# Fitting an antibody to a DUF1905 surface

Aromatic rings are readily buried, but hydroxyls, charges and backbone amides need new partners when they lose their water. This site on a DUF1905 domain-containing protein from Actinomycetota presents them all, across neighboring loops and strands, to an antibody Fv.

Target: MWPLRARTGEGSTAVDVTGEIVHWRGPSPFHFVRLPDELAAEVAEVSRDVTYGWGMVPVDAALGATRWTTSLFPKNGGYLLPVKDVVRRTEGVDVGDVVTVSMEIRVRR

Starting antibody: VH: QVQLQESGPGLVKPSQTLSLTCSFSGFSLDDDGHIVGWIRQPSGKGLEWLAHIFEYGMTLYNPSLKSRLTISKDTSKNQVSLKITSVTAADTAVYFCAHQNLYDPELTYWGQGTLVTVSS VL: DIQMTQSTSSLSASVGDRVTITCRASQSIYKELNWYQQKPGKAVKLLIYYASNLKSGVPSRFSGSGSGTDYTLTISSLQQEDFATYFCQQIHSKTGTFGQGTKLEIK

In silico complex, binder last:
Amino acid sequence: MWPLRARTGEGSTAVDVTGEIVHWRGPSPFHFVRLPDELAAEVAEVSRDVTYGWGMVPVDAALGATRWTTSLFPKNGGYLLPVKDVVRRTEGVDVGDVVTVSMEIRVRR
Amino acid sequence: QVQLQESGPGLVKPSQTLSLTCSFSGFSLDDDGHIVGWIRQPSGKGLEWLAHIFEYGMTLYNPSLKSRLTISKDTSKNQVSLKITSVTAADTAVYFCAHQNLYDPELTYWGQGTLVTVSS
Amino acid sequence: DIQMTQSTSSLSASVGDRVTITCRASQSIYKELNWYQQKPGKAVKLLIYYASNLKSGVPSRFSGSGSGTDYTLTISSLQQEDFATYFCQQIHSKTGTFGQGTKLEIK
């Protein structure tokens, strides 16, 4: 498996995350796509070099024509990619839809 | 420009639920890159983090206290709240809320703290 | 959890002294460490982030250094307003653990 680490210089490559939009129904609800296990393992290998703390991995994300910034949240040995409400409304997607989000890990300043 | 202010009950009886509110200005939890957290300090002791809430409502709890803690947000009021159930004298402390920008940790601000005493 | 140790809980010094406060992590934290100043009744202030970066507005007499597991905060010429408690915090892991604090007192 090629780790994302080899691409942590000043440039990085966008990768696709395909998954179902899931709704977290806790006290502060949000929507997310879980990273596939293989990609999550690659992210974990480079997270030390790109995180600005808290185990969070900053990304630029795109779905369809809509772009947003967020961070990958570590959870249960993997990562969650948050999908903003405005993105879901603009792109017409909701819980249960399978989407492909393009993400690019942001280098630390 | 970021400011945070804690408010709480001052005195709570054992076995009750402690509720705290952090009111803030200078940022919105609907914007990306913000963490708000709760930290406590018993008299004469060190700082203990309790919980963090991230921009999208993802929460992280101190594992030793997780079953007793609930952190939540009210974005329209610019507030973050913490509840601690089944309190004992060990929960007597000054409680702080703090903010950090995920993308720029230089942007880190704390409230002045609020004392909570657990006493019968 | 990553344990943070400040081996000195209290330190006495005089105005003008050079003061060094140390913090040790139980594992490498890759300079993901903040230093804070705490005075009674006041908000905690960030001094140093990422082990060595001075927050804007903090006097240049404050500096931070270290790598791996060993980190230091230095005050090059102590001023009256610097008597306070100083904490380190690792921000490498999600638990964000703190050192016990070092209280800097007037000699």

All structures and binding changes here are computed predictions, not laboratory measurements. Antibody residues are labeled VH or VL and numbered sequentially along each chain; unlabeled residues belong to the target. Each variant is built on, and compared with, the parent, meaning the best design so far.

## Around target W54

In CDR-H2, VH F54 rests against W54, M56 and F73, while VH M58 touches F30 and F73. True or false: VH F54L/M58F would outperform the parent? False, it is predicted to underperform, and it cannot be placed on the target with confidence. Removing one ring and adding another may spoil the fit, but neither substitution can be blamed alone.

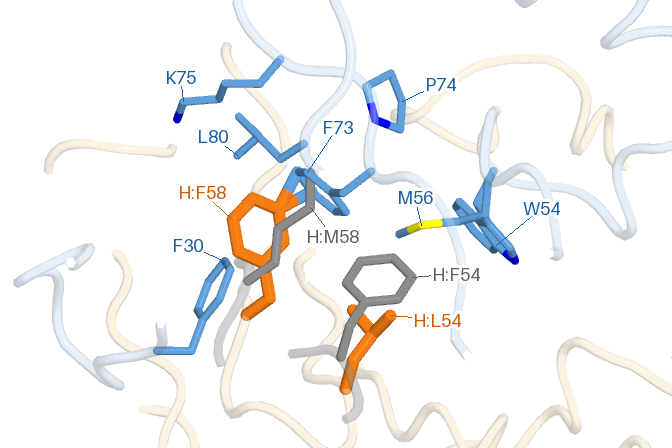
VH F54L/M58F, with old side chains in gray, new ones in orange, and target residues including F30, W54 and F73 in blue. Each close-up shows one of several predicted models, with close polar atoms joined by dashes; a bond that most other predictions lack is treated as absent in the text.

VH Q100, in CDR-H3, lies against W54. Is VH Q100F an improvement? Yes, a large predicted improvement, and this variant becomes the parent. The partner is still W54, so the likely gain is in the quality of the contact: a phenyl ring suits the broad tryptophan face better than a polar amide does.

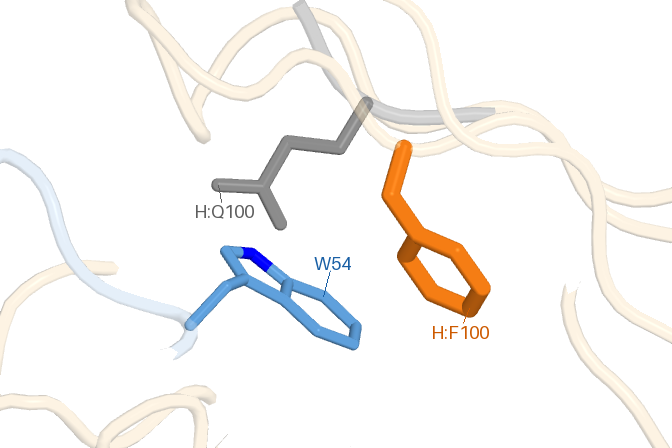
VH Q100F beside target W54.

In CDR-L3, VH's partner chain uses VL H92 to make a backbone-to-backbone hydrogen bond with G55. Is binding gained or reduced with VL H92Y? Neither; predicted binding is about the same, and the parent stays. Tyrosine keeps the bond and adds packing against R48, suggesting that the backbone matters more here than the choice of ring.

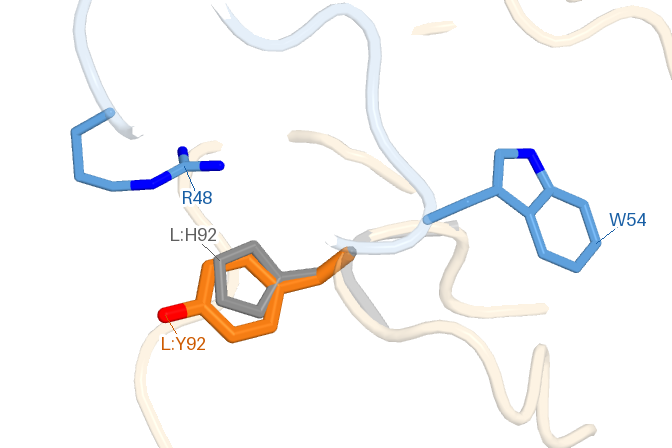
VL H92Y with target R48 and W54.

VL K94 touches F73 and hydrogen-bonds to the backbones of W54 and P74. Does VL K94F bind more tightly than the parent? No, modelled binding is weaker. Phenylalanine keeps the backbone bond to W54 and leans on W54 and P74, but gives up the F73 contact and the P74 bond. The new packing apparently cannot replace what lysine's long chain and polar tip supply.

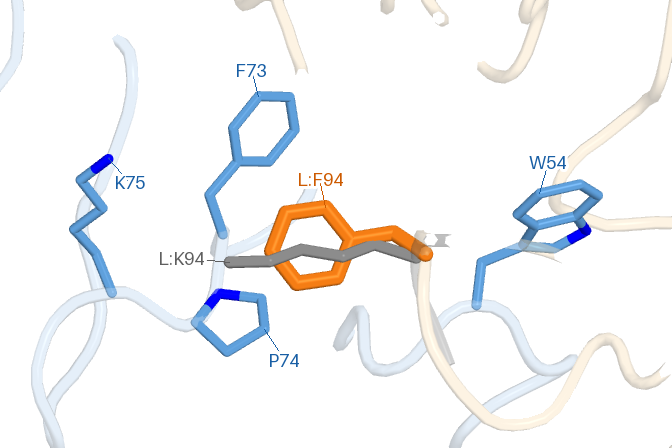
VL K94F among target W54, F73 and P74.

VL G96 only grazes W54. Would VL G96V be a stronger or a weaker candidate? Much weaker, the prediction suggests. Valine does meet W54, but the backbone bonds from VL H92 to G55 and from VL K94 to W54 disappear. A branched side chain probably pushes CDR-L3 out of alignment with the target loop.

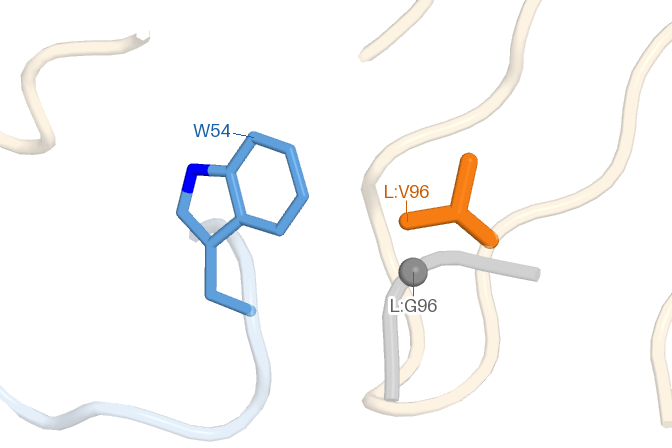
VL G96V beside target W54.

## The VH loops facing target F30 and M56

VH Y56 contacts M56, F73 and P82, and VH L102 contacts W54 and M56. True or false: VH Y56F/L102E would outperform the parent? True, it is predicted to bind better, and both substitutions carry forward. VH F56 sits against F30 and P82, while VH E102 keeps the M56 contact and hydrogen-bonds to S71. That bond plausibly helps, though this variant cannot divide the credit.

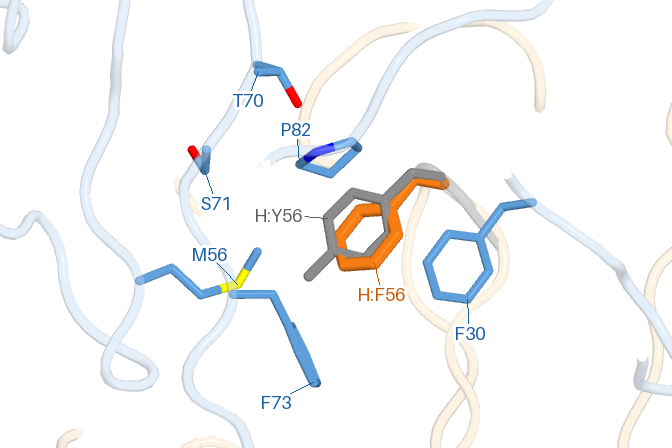
VH Y56F with target F30, M56, F73 and P82.

VH E102 now touches M56 and bonds to S71. Is VH E102M an improvement? No, it is predicted to be a large step backward. Methionine touches both residues but loses the hydrogen bond. Because this substitution comes alone, it suggests that glutamate's polar end supplies something that packing cannot.

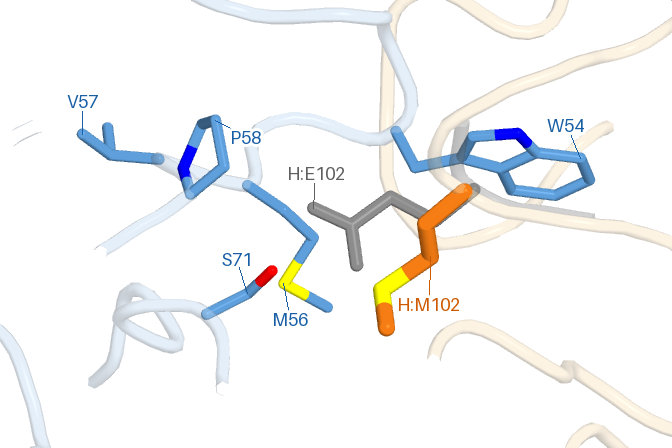
VH E102M near target M56 and S71.

VH F56 lies against F30 and P82. Is binding gained or reduced with VH F56M? Neither; computed binding is essentially unchanged, so phenylalanine stays. Methionine covers the same residues and also reaches F73. This patch seems to accept a flexible nonpolar chain as readily as a ring.

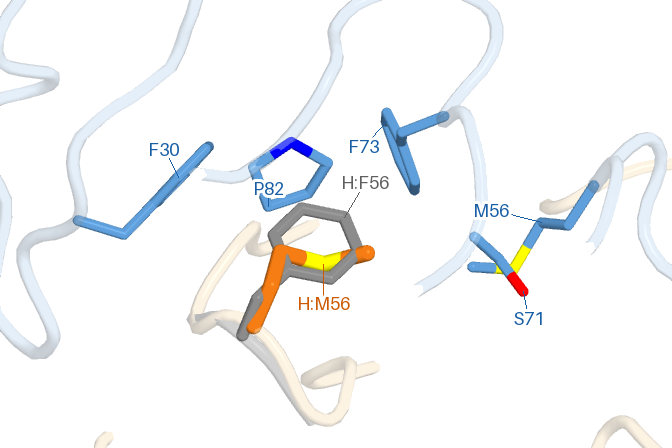
VH F56M among target F30, F73 and P82.

VH F56H/E102L replaces both the ring against F30 and P82 and the glutamate against M56 and S71. Does it bind more tightly? No, binding is predicted to be weaker. Histidine trades F30 for T70 and K84, hydrogen-bonding to T70, while leucine touches W54 and M56 with no bond to S71. Losing that bond fits the VH E102M result, although histidine may contribute too.

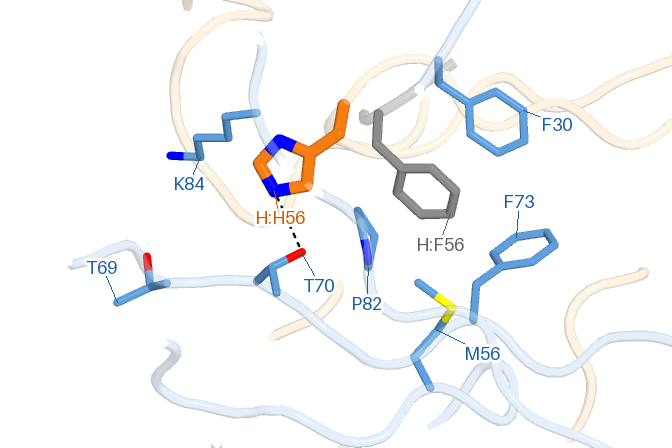
VH F56H with target F30, T70, P82 and K84.

VH G57, in CDR-H2, has only glancing contact with W24, S28 and F30. Would VH G57Q be a stronger or a weaker candidate? Far weaker, by prediction. Glutamine gains packing and a backbone hydrogen bond at S28, but VH E102 loses M56 and VH Y103 loses Y52. Making room for a side chain here may disturb the seating of CDR-H3.

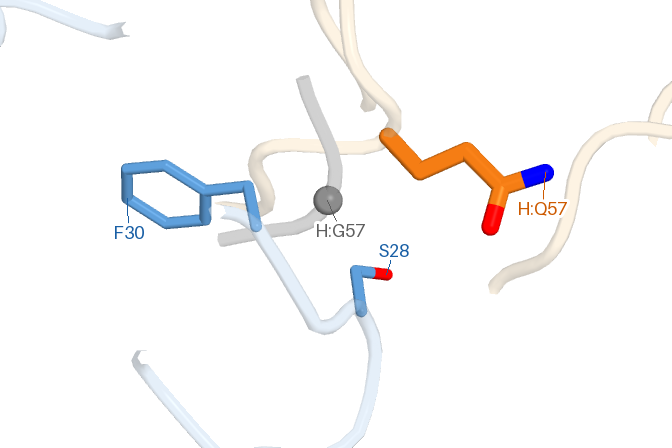
VH G57Q near target S28 and F30.

## Around target Y52

VL Y50, in CDR-L2, rests on Y52 and hydrogen-bonds to its backbone. True or false: VL Y50F would outperform the parent? False, it is expected to underperform. The ring still meets Y52, but the bond is gone, and VH Y103 loses its contacts with Y52 and S71. The hydroxyl probably helps position this part of the interface.

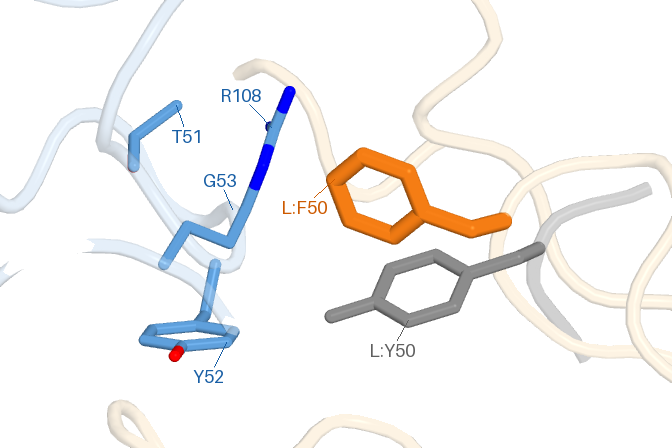
VL Y50F beside target T51, Y52 and G53.

VH Y103 touches Y52 and P58 and hydrogen-bonds to S71 and R106; VL I91 holds W54 through packing and a backbone bond. Is VH Y103F/VL I91M an improvement? No, predicted binding falls sharply. Methionine preserves the W54 contacts, whereas phenylalanine loses both hydrogen bonds and moves from Y52 toward T69 and T70. The missing hydroxyl is the likelier cause, but it is not tested alone.

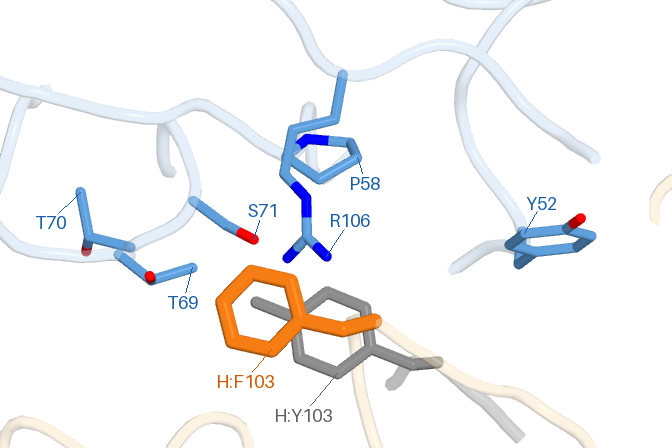
VH Y103F with target Y52, P58, T69, T70, S71 and R106.

## CDR-H2 along the target strands

VH E55 has no consistent target contact in the parent. Is binding gained or reduced with VH E55W? Gained, in the prediction, and this variant becomes the parent. Tryptophan spreads across M56, T70 and S71, and VH D32 gains a salt bridge to R106. The large ring probably buries surface that glutamate leaves unused.

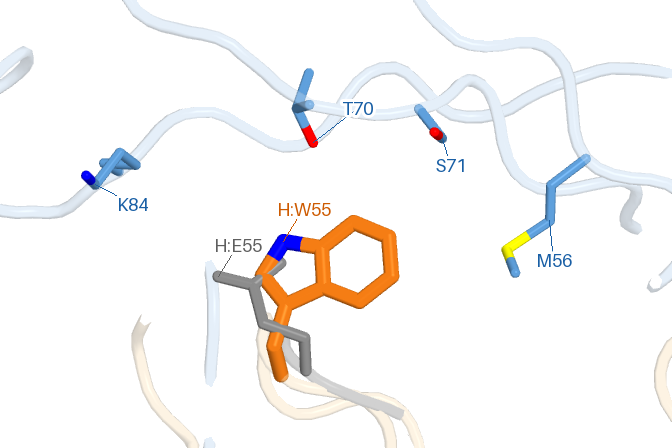
VH E55W with target M56, T70 and S71.

VH F56 now contacts F30, F73 and P82, while VH F100 lies against W54. Does VH F56Y/F100L bind more tightly? No, modelled binding is far weaker, with no reliable arrangement of the complex to inspect. Earlier parents accommodate VH Y56, so suspicion falls on losing the VH F100 ring, though the pair cannot prove it.

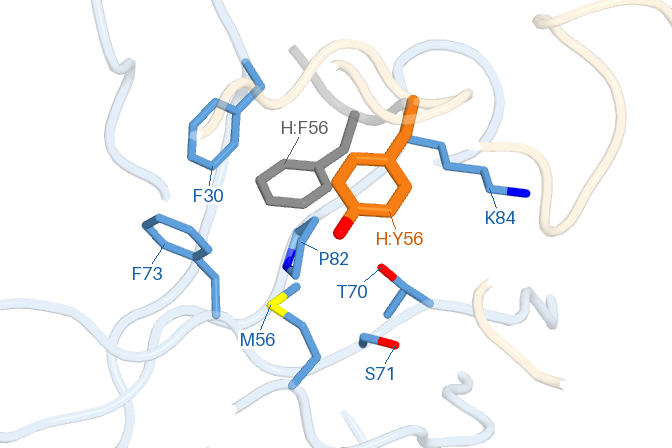
VH F56Y with target F30, F73 and P82.

VH F54 sits against M56 and F73. Would VH F54Y be a stronger or a weaker candidate? Neither; it is predicted to be about equivalent, and the parent stays. Tyrosine keeps both contacts, so there seems to be room for a hydroxyl. A salt bridge also appears between VL E32 and R48, without evident benefit.

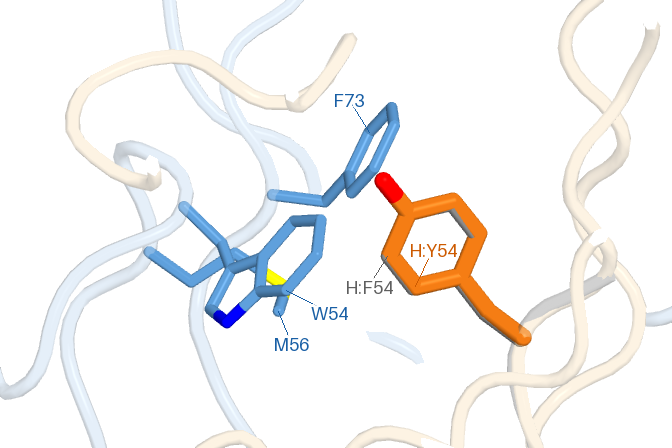
VH F54Y near target W54, M56 and F73.

## The flanks of the target's W54 loop

VL E32, in CDR-L1, merely brushes T51, Y52 and G53. True or false: VL E32I would outperform the parent? False, it is predicted to do far worse. Isoleucine's contacts are also faint, and VL Y50 loses its packing against Y52. These changes hardly explain so large a drop; removing a negative charge near R48 and R108 may matter.

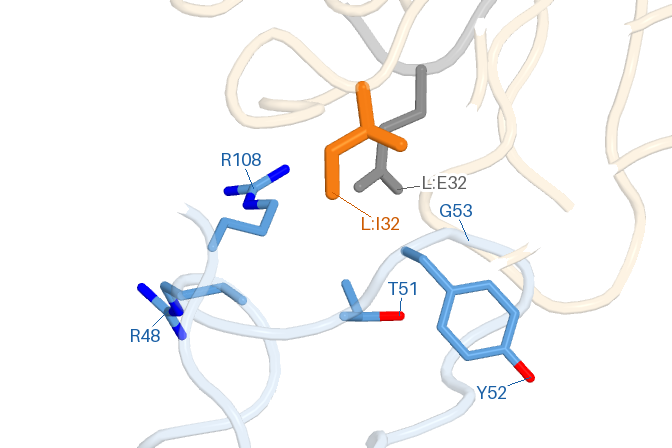
VL E32I with target R48, Y52 and R108.

VH Y103 lies against Y52, P58 and R106 and bonds to S71 and R106, while VL S93 lightly touches W54 and G55. Is VH Y103W/VL S93V an improvement? No, it is a large predicted setback. The antibody shifts on the target, tryptophan retains only packing against R106, and valine just skims W54. Extra bulk and the lost tyrosine hydroxyl could be responsible, but the substitutions cannot be separated.

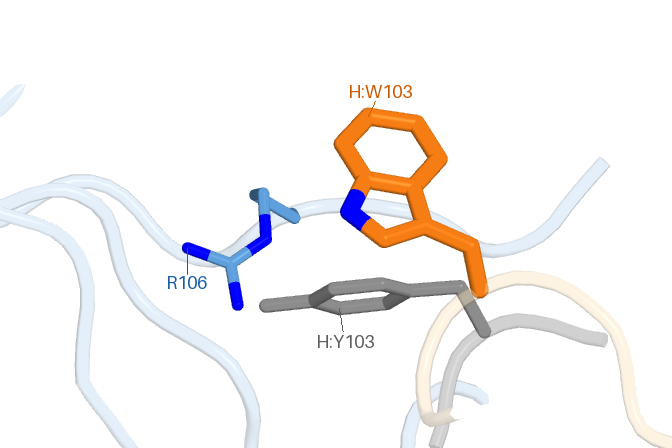
VH Y103W near target R106, with the parent overlaid on the new pose.

VH L60, in CDR-H2, touches F73. Is binding gained or reduced with VH L60Y? Reduced, according to the prediction. Tyrosine hydrogen-bonds to the P74 backbone, but VL K94 loses its own bond there, and neither residue now rests on F73. The new bond seems to displace an existing one at the cost of packing.

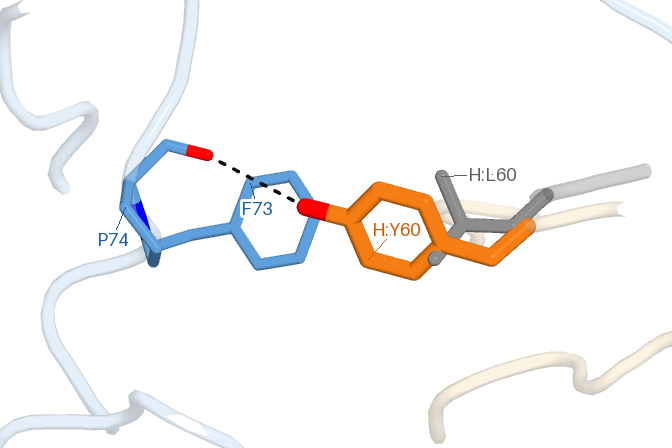
VH L60Y beside target F73 and P74.

## The whole interface

The best design carries VH E55W/Y56F/Q100F/L102E with VL unchanged. Its interface is modelled with confidence, and it is predicted to bind far better than the starting antibody.

Final antibody: VH: QVQLQESGPGLVKPSQTLSLTCSFSGFSLDDDGHIVGWIRQPSGKGLEWLAHIFWFGMTLYNPSLKSRLTISKDTSKNQVSLKITSVTAADTAVYFCAHFNEYDPELTYWGQGTLVTVSS VL: DIQMTQSTSSLSASVGDRVTITCRASQSIYKELNWYQQKPGKAVKLLIYYASNLKSGVPSRFSGSGSGTDYTLTISSLQQEDFATYFCQQIHSKTGTFGQGTKLEIK

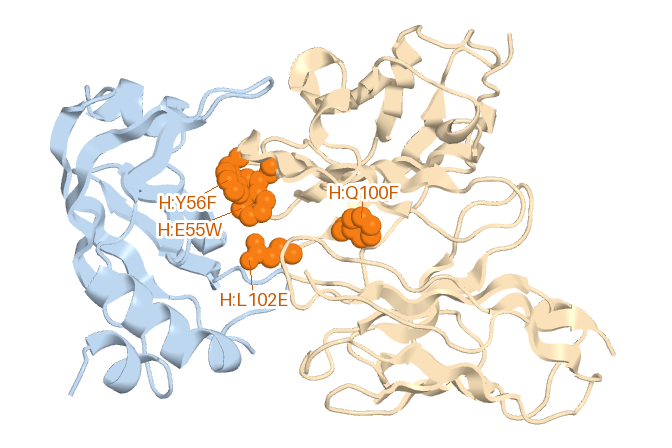
The final complex, with the target in pale blue, the antibody in pale orange and the substituted side chains as orange spheres.

The predictions favor nonpolar cover for the target's rings and methionine: phenylalanine at VH 100 against W54, tryptophan at VH 55 across M56, T70 and S71, phenylalanine or tyrosine at VH 54, and phenylalanine or methionine at VH 56. Leucine at VH 60 adds cover over F73.

They also favor specific polar partners: VH E102 for S71, VL Y50 for the Y52 backbone, VL K94 for the P74 backbone and, on evidence from paired substitutions only, VH Y103 for S71 and R106. VL E32 is worth keeping despite its faint contacts.

They disfavor replacing those polar groups with nonpolar ones, or adding bulk at VH G57 and VL G96. On this surface, a new contact is a poor trade when it dislodges others already in place.